The starting design is a 123-residue nanobody with no reliably predicted resting place on its target, a PIN domain-containing protein from Methanobrevibacter.

Target: MIFLDTSYIIGLIIKNDRYCNISNDIKSNLKNEAKITNITVLIEVLNSLNKYNFHGDVGELVKYLLSCNIFHFLTFDDYQIAINLFKYYDGGINFSDCTILESMQKHGITRIASFDSDFDKIRGIQRIGGV

Starting nanobody: QVQLQESGGGLVQAGGSLRLSCTASGRTSSIRAMGWFRQAPGKDREFVAAILWLFGVPDNAGSVKGRFTISRDNAKNTVYLQMNSLKPEDTAVYYCAALLYGSSFDPDNYDYWGQGTQVTVSS

The two are predicted to dock like this:
Amino acid sequence: MIFLDTSYIIGLIIKNDRYCNISNDIKSNLKNEAKITNITVLIEVLNSLNKYNFHGDVGELVKYLLSCNIFHFLTFDDYQIAINLFKYYDGGINFSDCTILESMQKHGITRIASFDSDFDKIRGIQRIGGV
Amino acid sequence: QVQLQESGGGLVQAGGSLRLSCTASGRTSSIRAMGWFRQAPGKDREFVAAILWLFGVPDNAGSVKGRFTISRDNAKNTVYLQMNSLKPEDTAVYYCAALLYGSSFDPDNYDYWGQGTQVTVSS
């Protein structure tokens, strides 16, 4: 099972994005793999649509993300753990990424589709991003 | 099944130190966190510390922060609780626990428990 990060999703849906070709290659390699994402990724993707001239169907995009094998709605306790991760990494990992780490830790996920090299700093994570 | 074995409890003077150990055996691949809880006479079991198994990130209760350190040895499936600057209020039975899913703060989420080890801090 692999966690789908915001940068990977933006590469899939924005034709002029720098990572478009790499995201589509990763998608082809993941066709039979179970997928996880979280509410943070959905928020970030939707907020990014204003920047990128998205021409697709927002409803279908939301359906795609919600149709992951796991879609993690973070609870109060999840945010407490994400805050602890944020303090532990002491500015090395932003808070949105700390919520992703909590989703991954809680569900036993070690692989992430992402172009954010900050995930390379974290023990036990394999980033699938080509860059 | 997971089995947990604690060791390292005992009697110590205030200001002293102890190191607790807990070794997990059996089907340990599904462990997501390991933690320590304590129960003083007449009180509820309280969270002391946990370590996230995948990332090795510790978390401590506020009452023990700066005095207690949780660490792990994944090769041995072992967690350690280093307890420094011990106070009489740290006197309790300390329980090791393993979590497969849920919040590491909540004792009700822990699936497996050790038998406990007594820590007594004298004045």
């Amino acid at each position: 099972m692999i966690f789908l990060d915001t940068s990977y999703i933006i590469g899939l849906i924005i034709k002029n994005d720098r990572y478009c070709n790499i995201s589509n290659d990763i998608k082809s390699n993941l066709k039979n793999e179970a997928k996880i994402t979280n509410i943070t990724v959905l928020i970030e993707v939707l907020n990014s649509l204003n920047k990128y001239n998205f021409h697709g169907d927002v409803g279908e995009l939301v359906k795609y993300l919600l149709s992951c094998n796991i879609f993690h709605f973070l609870t109060f306790d999840d945010y407490q753990i994400a805050i602890n991760l944020f303090k532990y990494y002491d500015g090395g990992i932003n808070f949105s990424d700390c919520t992703i780490l909590e989703s991954m830790q809680k569900h036993g996920i070690t692989r992430i589709a992402s172009f954010d090299s900050d995930f390379d700093k974290i023990r036990g994570i394999q980033r699938i991003g080509g860059v | 099944q997971v089995q947990l074995q604690e060791s390292g409890g005992g009697l110590v003077q205030a200001g002293g130190s102890l190191r607790l150990s807990c070794t997990a055996s059996g089907r340990t691949s599904s462990i997501r966190a390991m933690g320590w809880f304590r129960q003083a006479p007449g009180k509820d079991r309280e969270f002391v510390a946990a370590i996230l198994w995948l990332f090795g990130v510790p978390d401590n209760a506020g009452s023990v922060k700066g005095r207690f350190t949780i660490s792990r040895d994944n090769a041995k499936n072992t967690v350690y609780l280093q307890m420094n600057s011990l106070k009489p209020e740290d006197t309790a039975v300390y329980y090791c626990a393993a979590l497969l899913y849920g919040s590491s703060f909540d004792p009700d989420n822990y699936d497996y428990w050790g038998q406990g080890t007594q820590v007594t801090v004298s004045s």

Every structure and binding verdict here comes from prediction, not measurement. Residues are numbered sequentially along each chain, not by an antibody scheme, and all substitutions are in the binder.

## Variant 1: D59Y

Problem: Does D59Y do anything to binding at all?

Solution: Yes, it strengthens predicted binding. The nanobody now has a defined pose, with its CDR2 residue Tyr59 against target Ile81 and Asn84. An aromatic ring probably suits this partly nonpolar helix face better than a charged aspartate does. This becomes the running best.

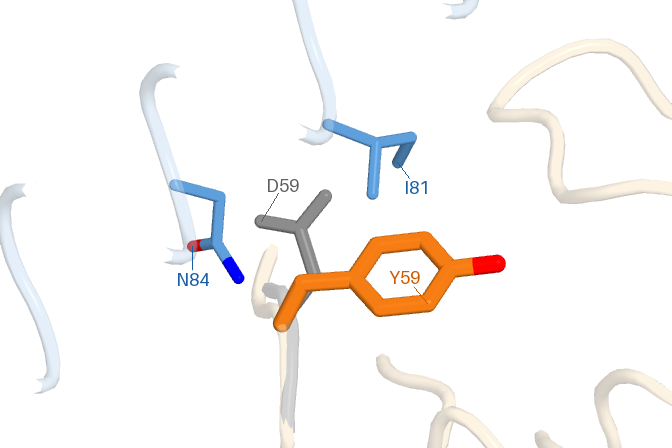
D59Y beside target Ile81 and Asn84, with the old side chain gray, the new one orange and target residues blue. These views use one predicted model apiece and draw its polar contacts as dashes; the text follows the consensus of the predictions, so the two can differ.

## Variant 2: P58N, G102N

Problem: Does the variant with P58N and G102N gain or lose affinity?

Solution: It loses a great deal of predicted affinity. In the running best, CDR2 Pro58 rests on target Tyr88 and makes a backbone hydrogen bond to target Asn84, while CDR3 Gly102 grazes target Gln105 and Lys106. The variant cannot be placed reliably. Proline and glycine both shape loops, so either replacement could be responsible, and neither is kept.

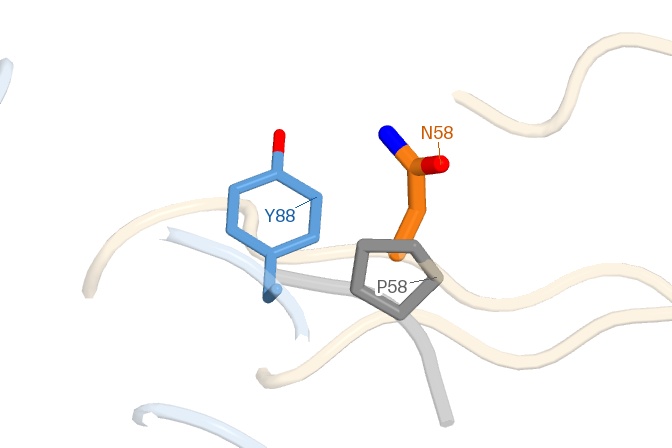
P58N beside target Tyr88.

## Variant 3: R32K

Problem: Would I be glad or sorry to order R32K, binding-wise?

Solution: Probably sorry; predicted binding gets worse. CDR1 Arg32 makes a backbone hydrogen bond to target Gln105 and touches target Gly108, whereas lysine leaves the pose uncertain. Lysine preserves both charge and backbone, so these contacts do not explain the loss. The running best stands.

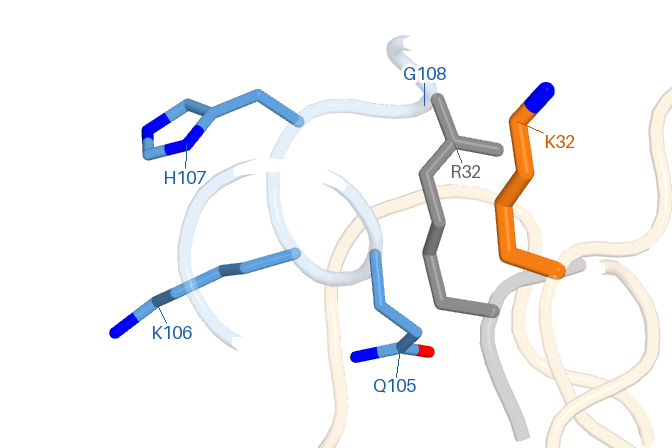
R32K with target Gln105, Lys106, His107 and Gly108.

## Variant 4: L52F, Y59W

Problem: Do L52F and Y59W improve binding?

Solution: No, they are predicted to be roughly neutral. In CDR2, Phe52 keeps leucine's contacts with target Ile81 and Gln105 but not Leu85. Binder Trp59 stays on target Asn84 and trades Ile81 for Gln80. Elsewhere, binder Ser103 gains target Lys106 and binder Phe55 loses target Met104. The exchanges may cancel, and the pair is dropped.

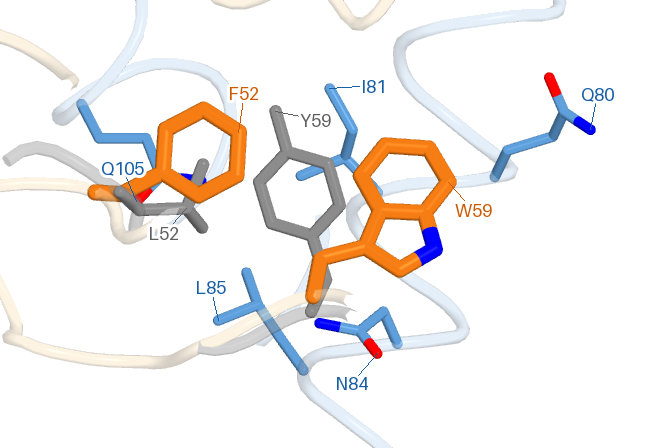
L52F and Y59W with target Gln80, Ile81, Asn84, Leu85 and Gln105.

## Variant 5: L52S, S103W

Problem: Do L52S and S103W affect binding at all?

Solution: Yes, they weaken predicted binding. Binder Leu52 covers target Ile81, Leu85 and Gln105, and CDR3 Ser103 also meets that isoleucine; the variant has no dependable pose. Serine may remove useful nonpolar surface, or tryptophan may crowd the interface. Neither is kept.

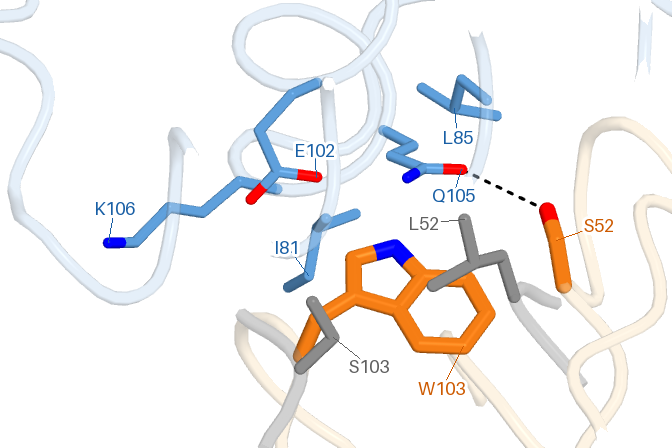
S103W and L52S with target Ile81, Leu85, Glu102, Gln105 and Lys106.

## Variant 6: F55W, D106R

Problem: Is affinity gained or lost with F55W and D106R?

Solution: Predicted affinity is gained. Like the phenylalanine it replaces, CDR2 Trp55 nestles among target Leu101, Met104, Gln105, Ile122 and Ile125. It also hydrogen bonds to the backbone of target Leu101, plausibly through its ring NH. In CDR3, Asp106 has no lasting contact, but Arg106 forms a salt bridge with target Asp77. Either could help, and both enter the running best.

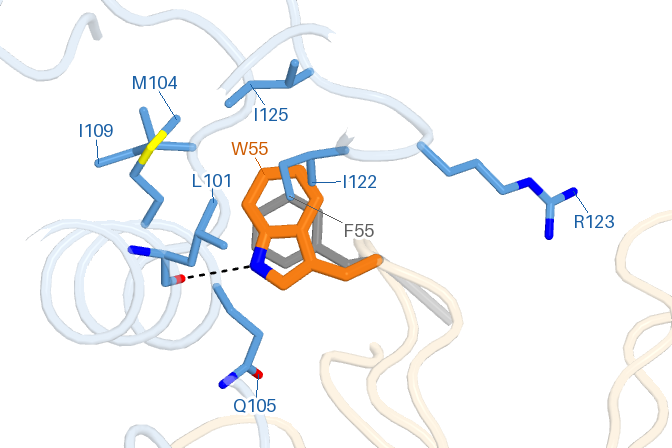
F55W with target Leu101, Met104, Gln105, Ile109, Ile122, Arg123 and Ile125.

## Variant 7: L52W, S103D

Problem: Are L52W and S103D worth ordering, binding-wise?

Solution: Probably not; modelled binding gets worse. Binder Trp52 retains target Ile81 and Gln105 but loses Leu85. Binder Ser103 lies against target Asp77, and its replacement gains a salt bridge to target Lys106 while bringing negative charge near target Asp77 and Asp78. The salt bridge from binder Arg106 also disappears, so the electrostatic cost may exceed the gain. The running best stands.

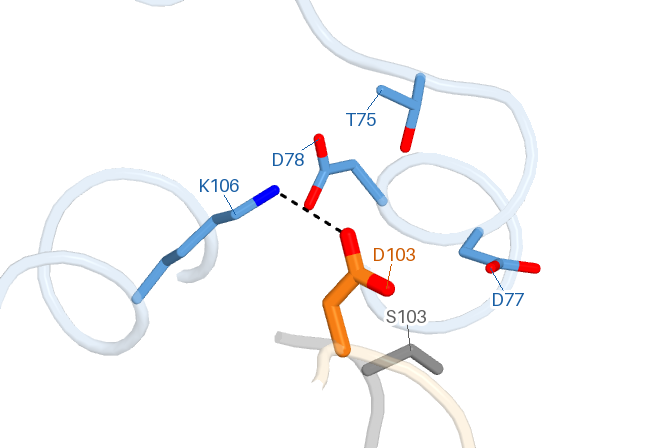
S103D with target Thr75, Asp77, Asp78 and Lys106.

## Variant 8: R32S, L52Y, L100V

Problem: Do R32S, L52Y and L100V improve binding?

Solution: Yes, in the prediction. Binder Ser32 gives up arginine's contact with target Gly108, and binder Tyr52 keeps target Ile81 and Gln105 without Leu85. CDR3 position 100 has no lasting contact either way. Binder Ser103 gains a hydrogen bond to target Glu102, which may help, although binder Lys65 approaches the like-charged target Lys87. No single substitution can be credited, and all three carry forward.

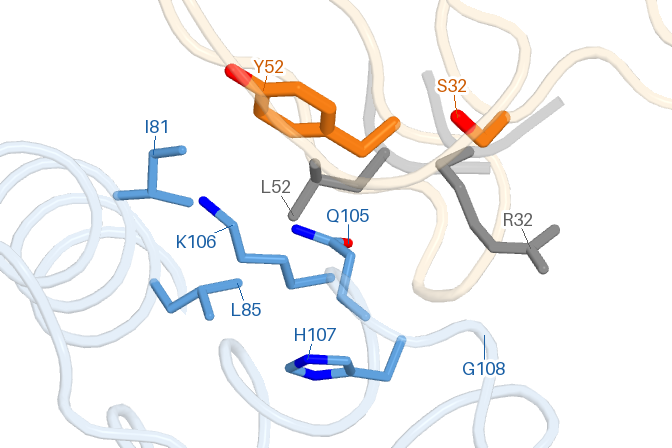
L52Y and R32S with target Ile81, Leu85, Gln105, Lys106, His107 and Gly108.

## Variant 9: Y59L, Y101S

Problem: Do Y59L and Y101S do anything to binding?

Solution: Yes, they greatly weaken predicted binding, and the pose becomes uncertain. Binder Tyr59 sits on target Ile81 and Asn84, while CDR3 Tyr101 has no regular partner. Losing the ring at 59 is a plausible cause, though it is not tested alone. Both substitutions are dropped.

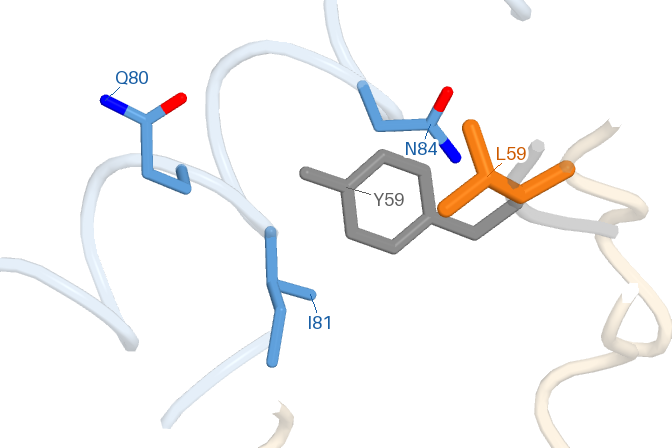
Y59L with target Gln80, Ile81 and Asn84.

## Variant 10: Y52F, Y101R

Problem: Does the variant with Y52F and Y101R gain or lose affinity?

Solution: It gains predicted affinity and becomes the running best. Binder position 52 sheds a hydroxyl but still meets target Ile81 and Gln105. Binder position 101 acquires a positive charge and still forms no lasting contact. The contacts leave this gain unexplained.

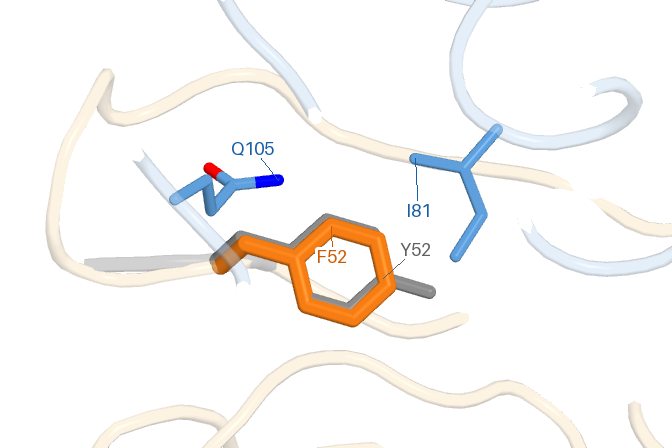
Y52F with target Ile81 and Gln105.

## Variant 11: S32R, R101Y, P107R

Problem: Would I be glad or sorry to order S32R, R101Y and P107R together?

Solution: Probably sorry; predicted binding gets much worse. Unlike serine, binder Arg32 reaches target Lys106, putting two positive charges together. Binder positions 101 and 107 have no steady partner before or after. Although binder Ser104 gains a hydrogen bond to target Asp77, CDR3 loses its salt bridge there and its hydrogen bond to target Glu102. Repulsion and a shifted loop may both contribute. None is kept.

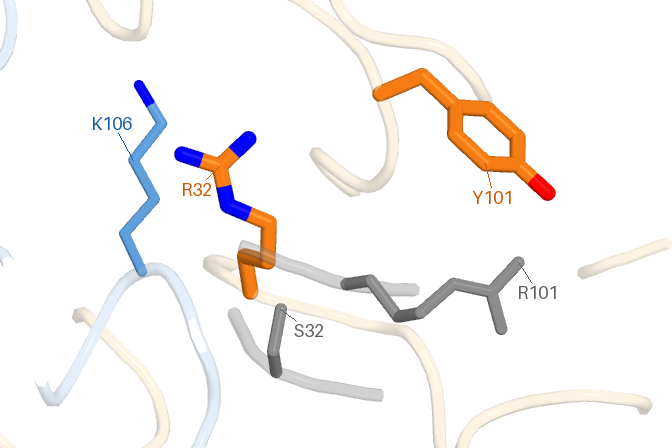
S32R and R101Y with target Lys106.

## Variant 12: F52Y, W53L, R101Y

Problem: Do F52Y, W53L and R101Y improve binding?

Solution: No, they make predicted binding worse. Binder position 52 stays on target Ile81 and Gln105, and binder position 101 still lacks a partner. CDR2 Leu53 adds a backbone hydrogen bond to target Arg123 where tryptophan has no stable contact. Nothing here accounts for the decline, and the running best stands.

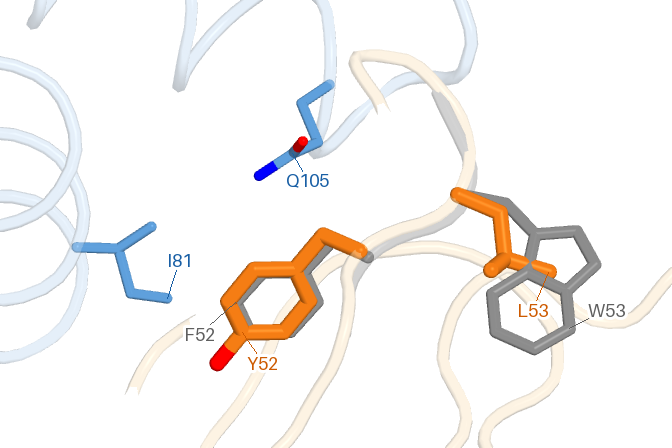
F52Y and W53L with target Ile81 and Gln105.

## Variant 13: R101Y

Problem: Does R101Y alone do anything to binding?

Solution: Yes, it weakens predicted binding, so binder Arg101 stays. Neither side chain holds a target contact, which suggests an indirect effect of charge or loop shape. This single change supports a role for arginine in the gain of variant 10.

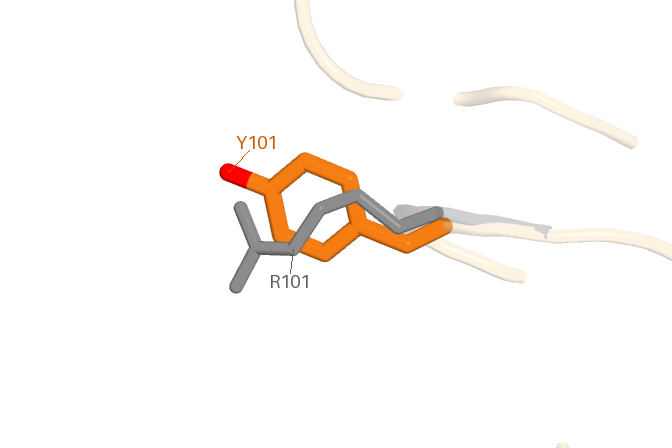
R101Y, with no target residue close enough to draw.

## Variant 14: S32R, R101Y

Problem: Is affinity gained or lost with S32R and R101Y?

Solution: Much predicted affinity is lost, and the pair is dropped. Neither binder position touches the target consistently, before or after, so contacts give no explanation. The loss exceeds that of R101Y alone, suggesting that S32R adds its own cost.

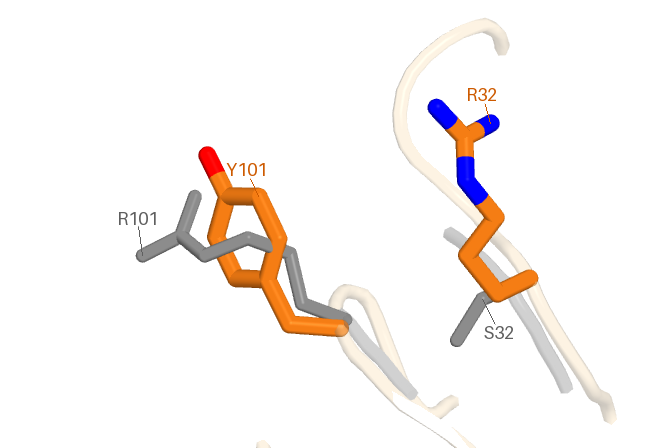
S32R and R101Y, with no target residue near enough to show.

## Variant 15: W55A, F105L

Problem: Are W55A and F105L worth ordering, binding-wise?

Solution: Probably not; computed binding gets much worse. Binder Ala55 still touches target Leu101 but loses tryptophan's hydrogen bond and its packing on target Met104, Gln105, Ile122 and Ile125. CDR3 Leu105 keeps phenylalanine's contacts with target Gln80 and Ile81 but not Asp77. An emptied hydrophobic pocket is the likeliest cause, though F105L may contribute. Neither is kept.

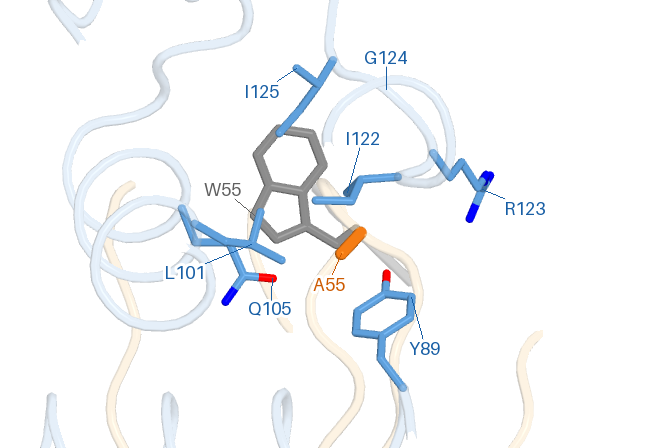
W55A with target Tyr89, Leu101, Gln105, Ile122, Arg123, Gly124 and Ile125.

## Variant 16: S32R

Problem: Does S32R alone improve binding?

Solution: No, it makes predicted binding worse. Neither side chain has a lasting target contact, but binder Phe52 slips off target Ile81. The bulkier arginine may disturb how the neighboring loops sit. Binder Ser32 stays.

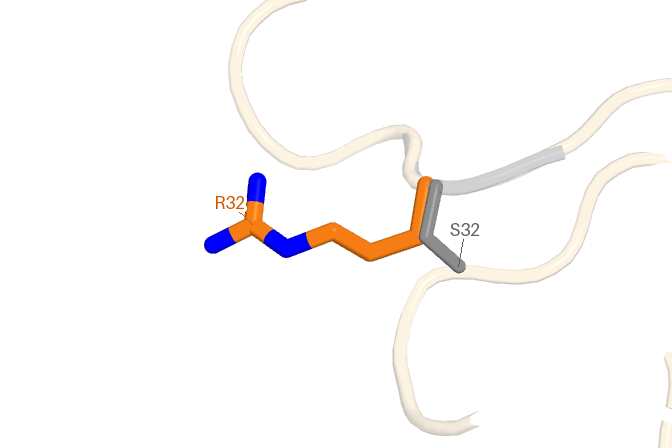
S32R, with no target residue close enough to draw.

## Variant 17: W55F, P58T

Problem: Do W55F and P58T affect binding at all?

Solution: Yes, they sharply weaken predicted binding. Binder Phe55 occupies the same pocket as tryptophan but lacks the hydrogen bond to target Leu101. Binder Thr58 loses proline's backbone hydrogen bond to target Asn84 and only brushes target Tyr88. New contacts from binder Tyr59 to target Leu85 and Gln105 apparently cannot compensate. Either substitution could be responsible, and both are dropped.

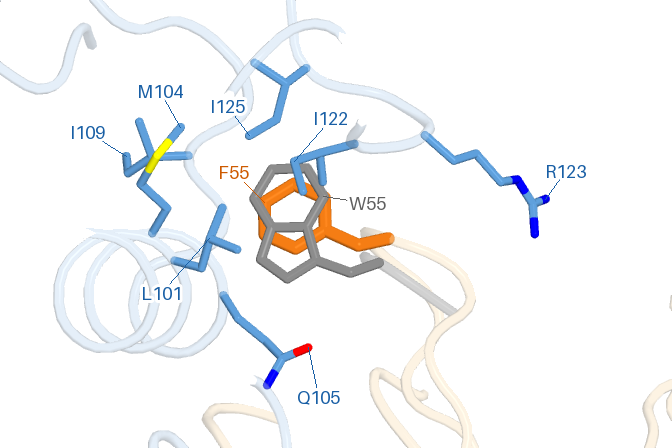
W55F with target Leu101, Met104, Gln105, Ile109, Ile122, Arg123 and Ile125.

## Variant 18: L54D, S103F

Problem: Does the variant with L54D and S103F gain or lose affinity?

Solution: It loses much predicted affinity and has no trustworthy pose. In the running best, CDR2 Leu54 lies on target Gln105, Gly108 and Thr110, and binder Ser103 hydrogen bonds to target Glu102. Aspartate may bury a charge, and a phenylalanine side chain cannot donate a hydrogen bond. Their effects cannot be separated, and neither is kept.

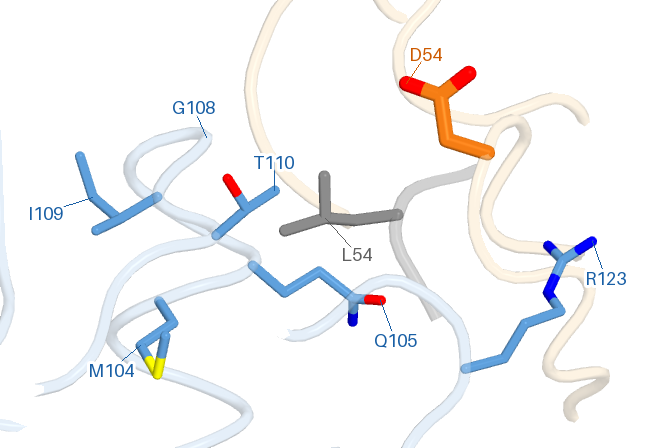
L54D laid onto the earlier design's pose, with target Met104, Gln105, Gly108, Ile109, Thr110 and Arg123.

## The final design

The overall best is variant 10, carrying R32S, L52F, F55W, D59Y, L100V, Y101R and D106R. It has a confidently modelled interface and is predicted to bind far better than the start.

Final sequence: QVQLQESGGGLVQAGGSLRLSCTASGRTSSISAMGWFRQAPGKDREFVAAIFWLWGVPYNAGSVKGRFTISRDNAKNTVYLQMNSLKPEDTAVYYCAALVRGSSFRPDNYDYWGQGTQVTVSS

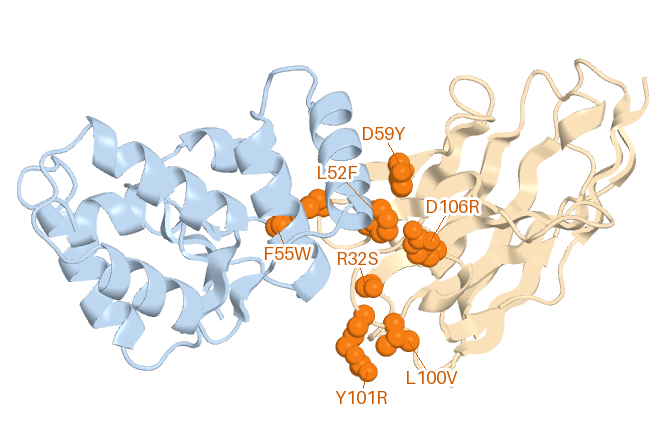
The final complex, with the target pale blue, the binder pale orange and side chains that differ from the start as orange spheres.

## What this target wants

The predictions favor a largely nonpolar CDR2. Binder Trp55 fills the pocket around target Leu101, Met104, Ile122 and Ile125 and adds a hydrogen bond. Binder Phe52 and Tyr59 cover target Ile81, binder Val57 and Pro58 meet target Tyr88, and binder Leu54 lies on the target loop around Gly108.

In CDR3, they favor a small hydrogen bond donor, Ser103, facing target Glu102, an aromatic Phe105 on target Gln80 and Ile81, and a positive Arg106 opposite target Asp77. Binder Ser32 is preferred to arginine, and binder Arg101 to tyrosine, although neither makes a steady contact.

The predictions argue against shrinking binder Trp55, replacing Pro58, removing the ring at 59, putting an acid at 54 or 59, and making 103 acidic or bulky. Most of these warnings come from combined substitutions, so the share owed to each remains an inference.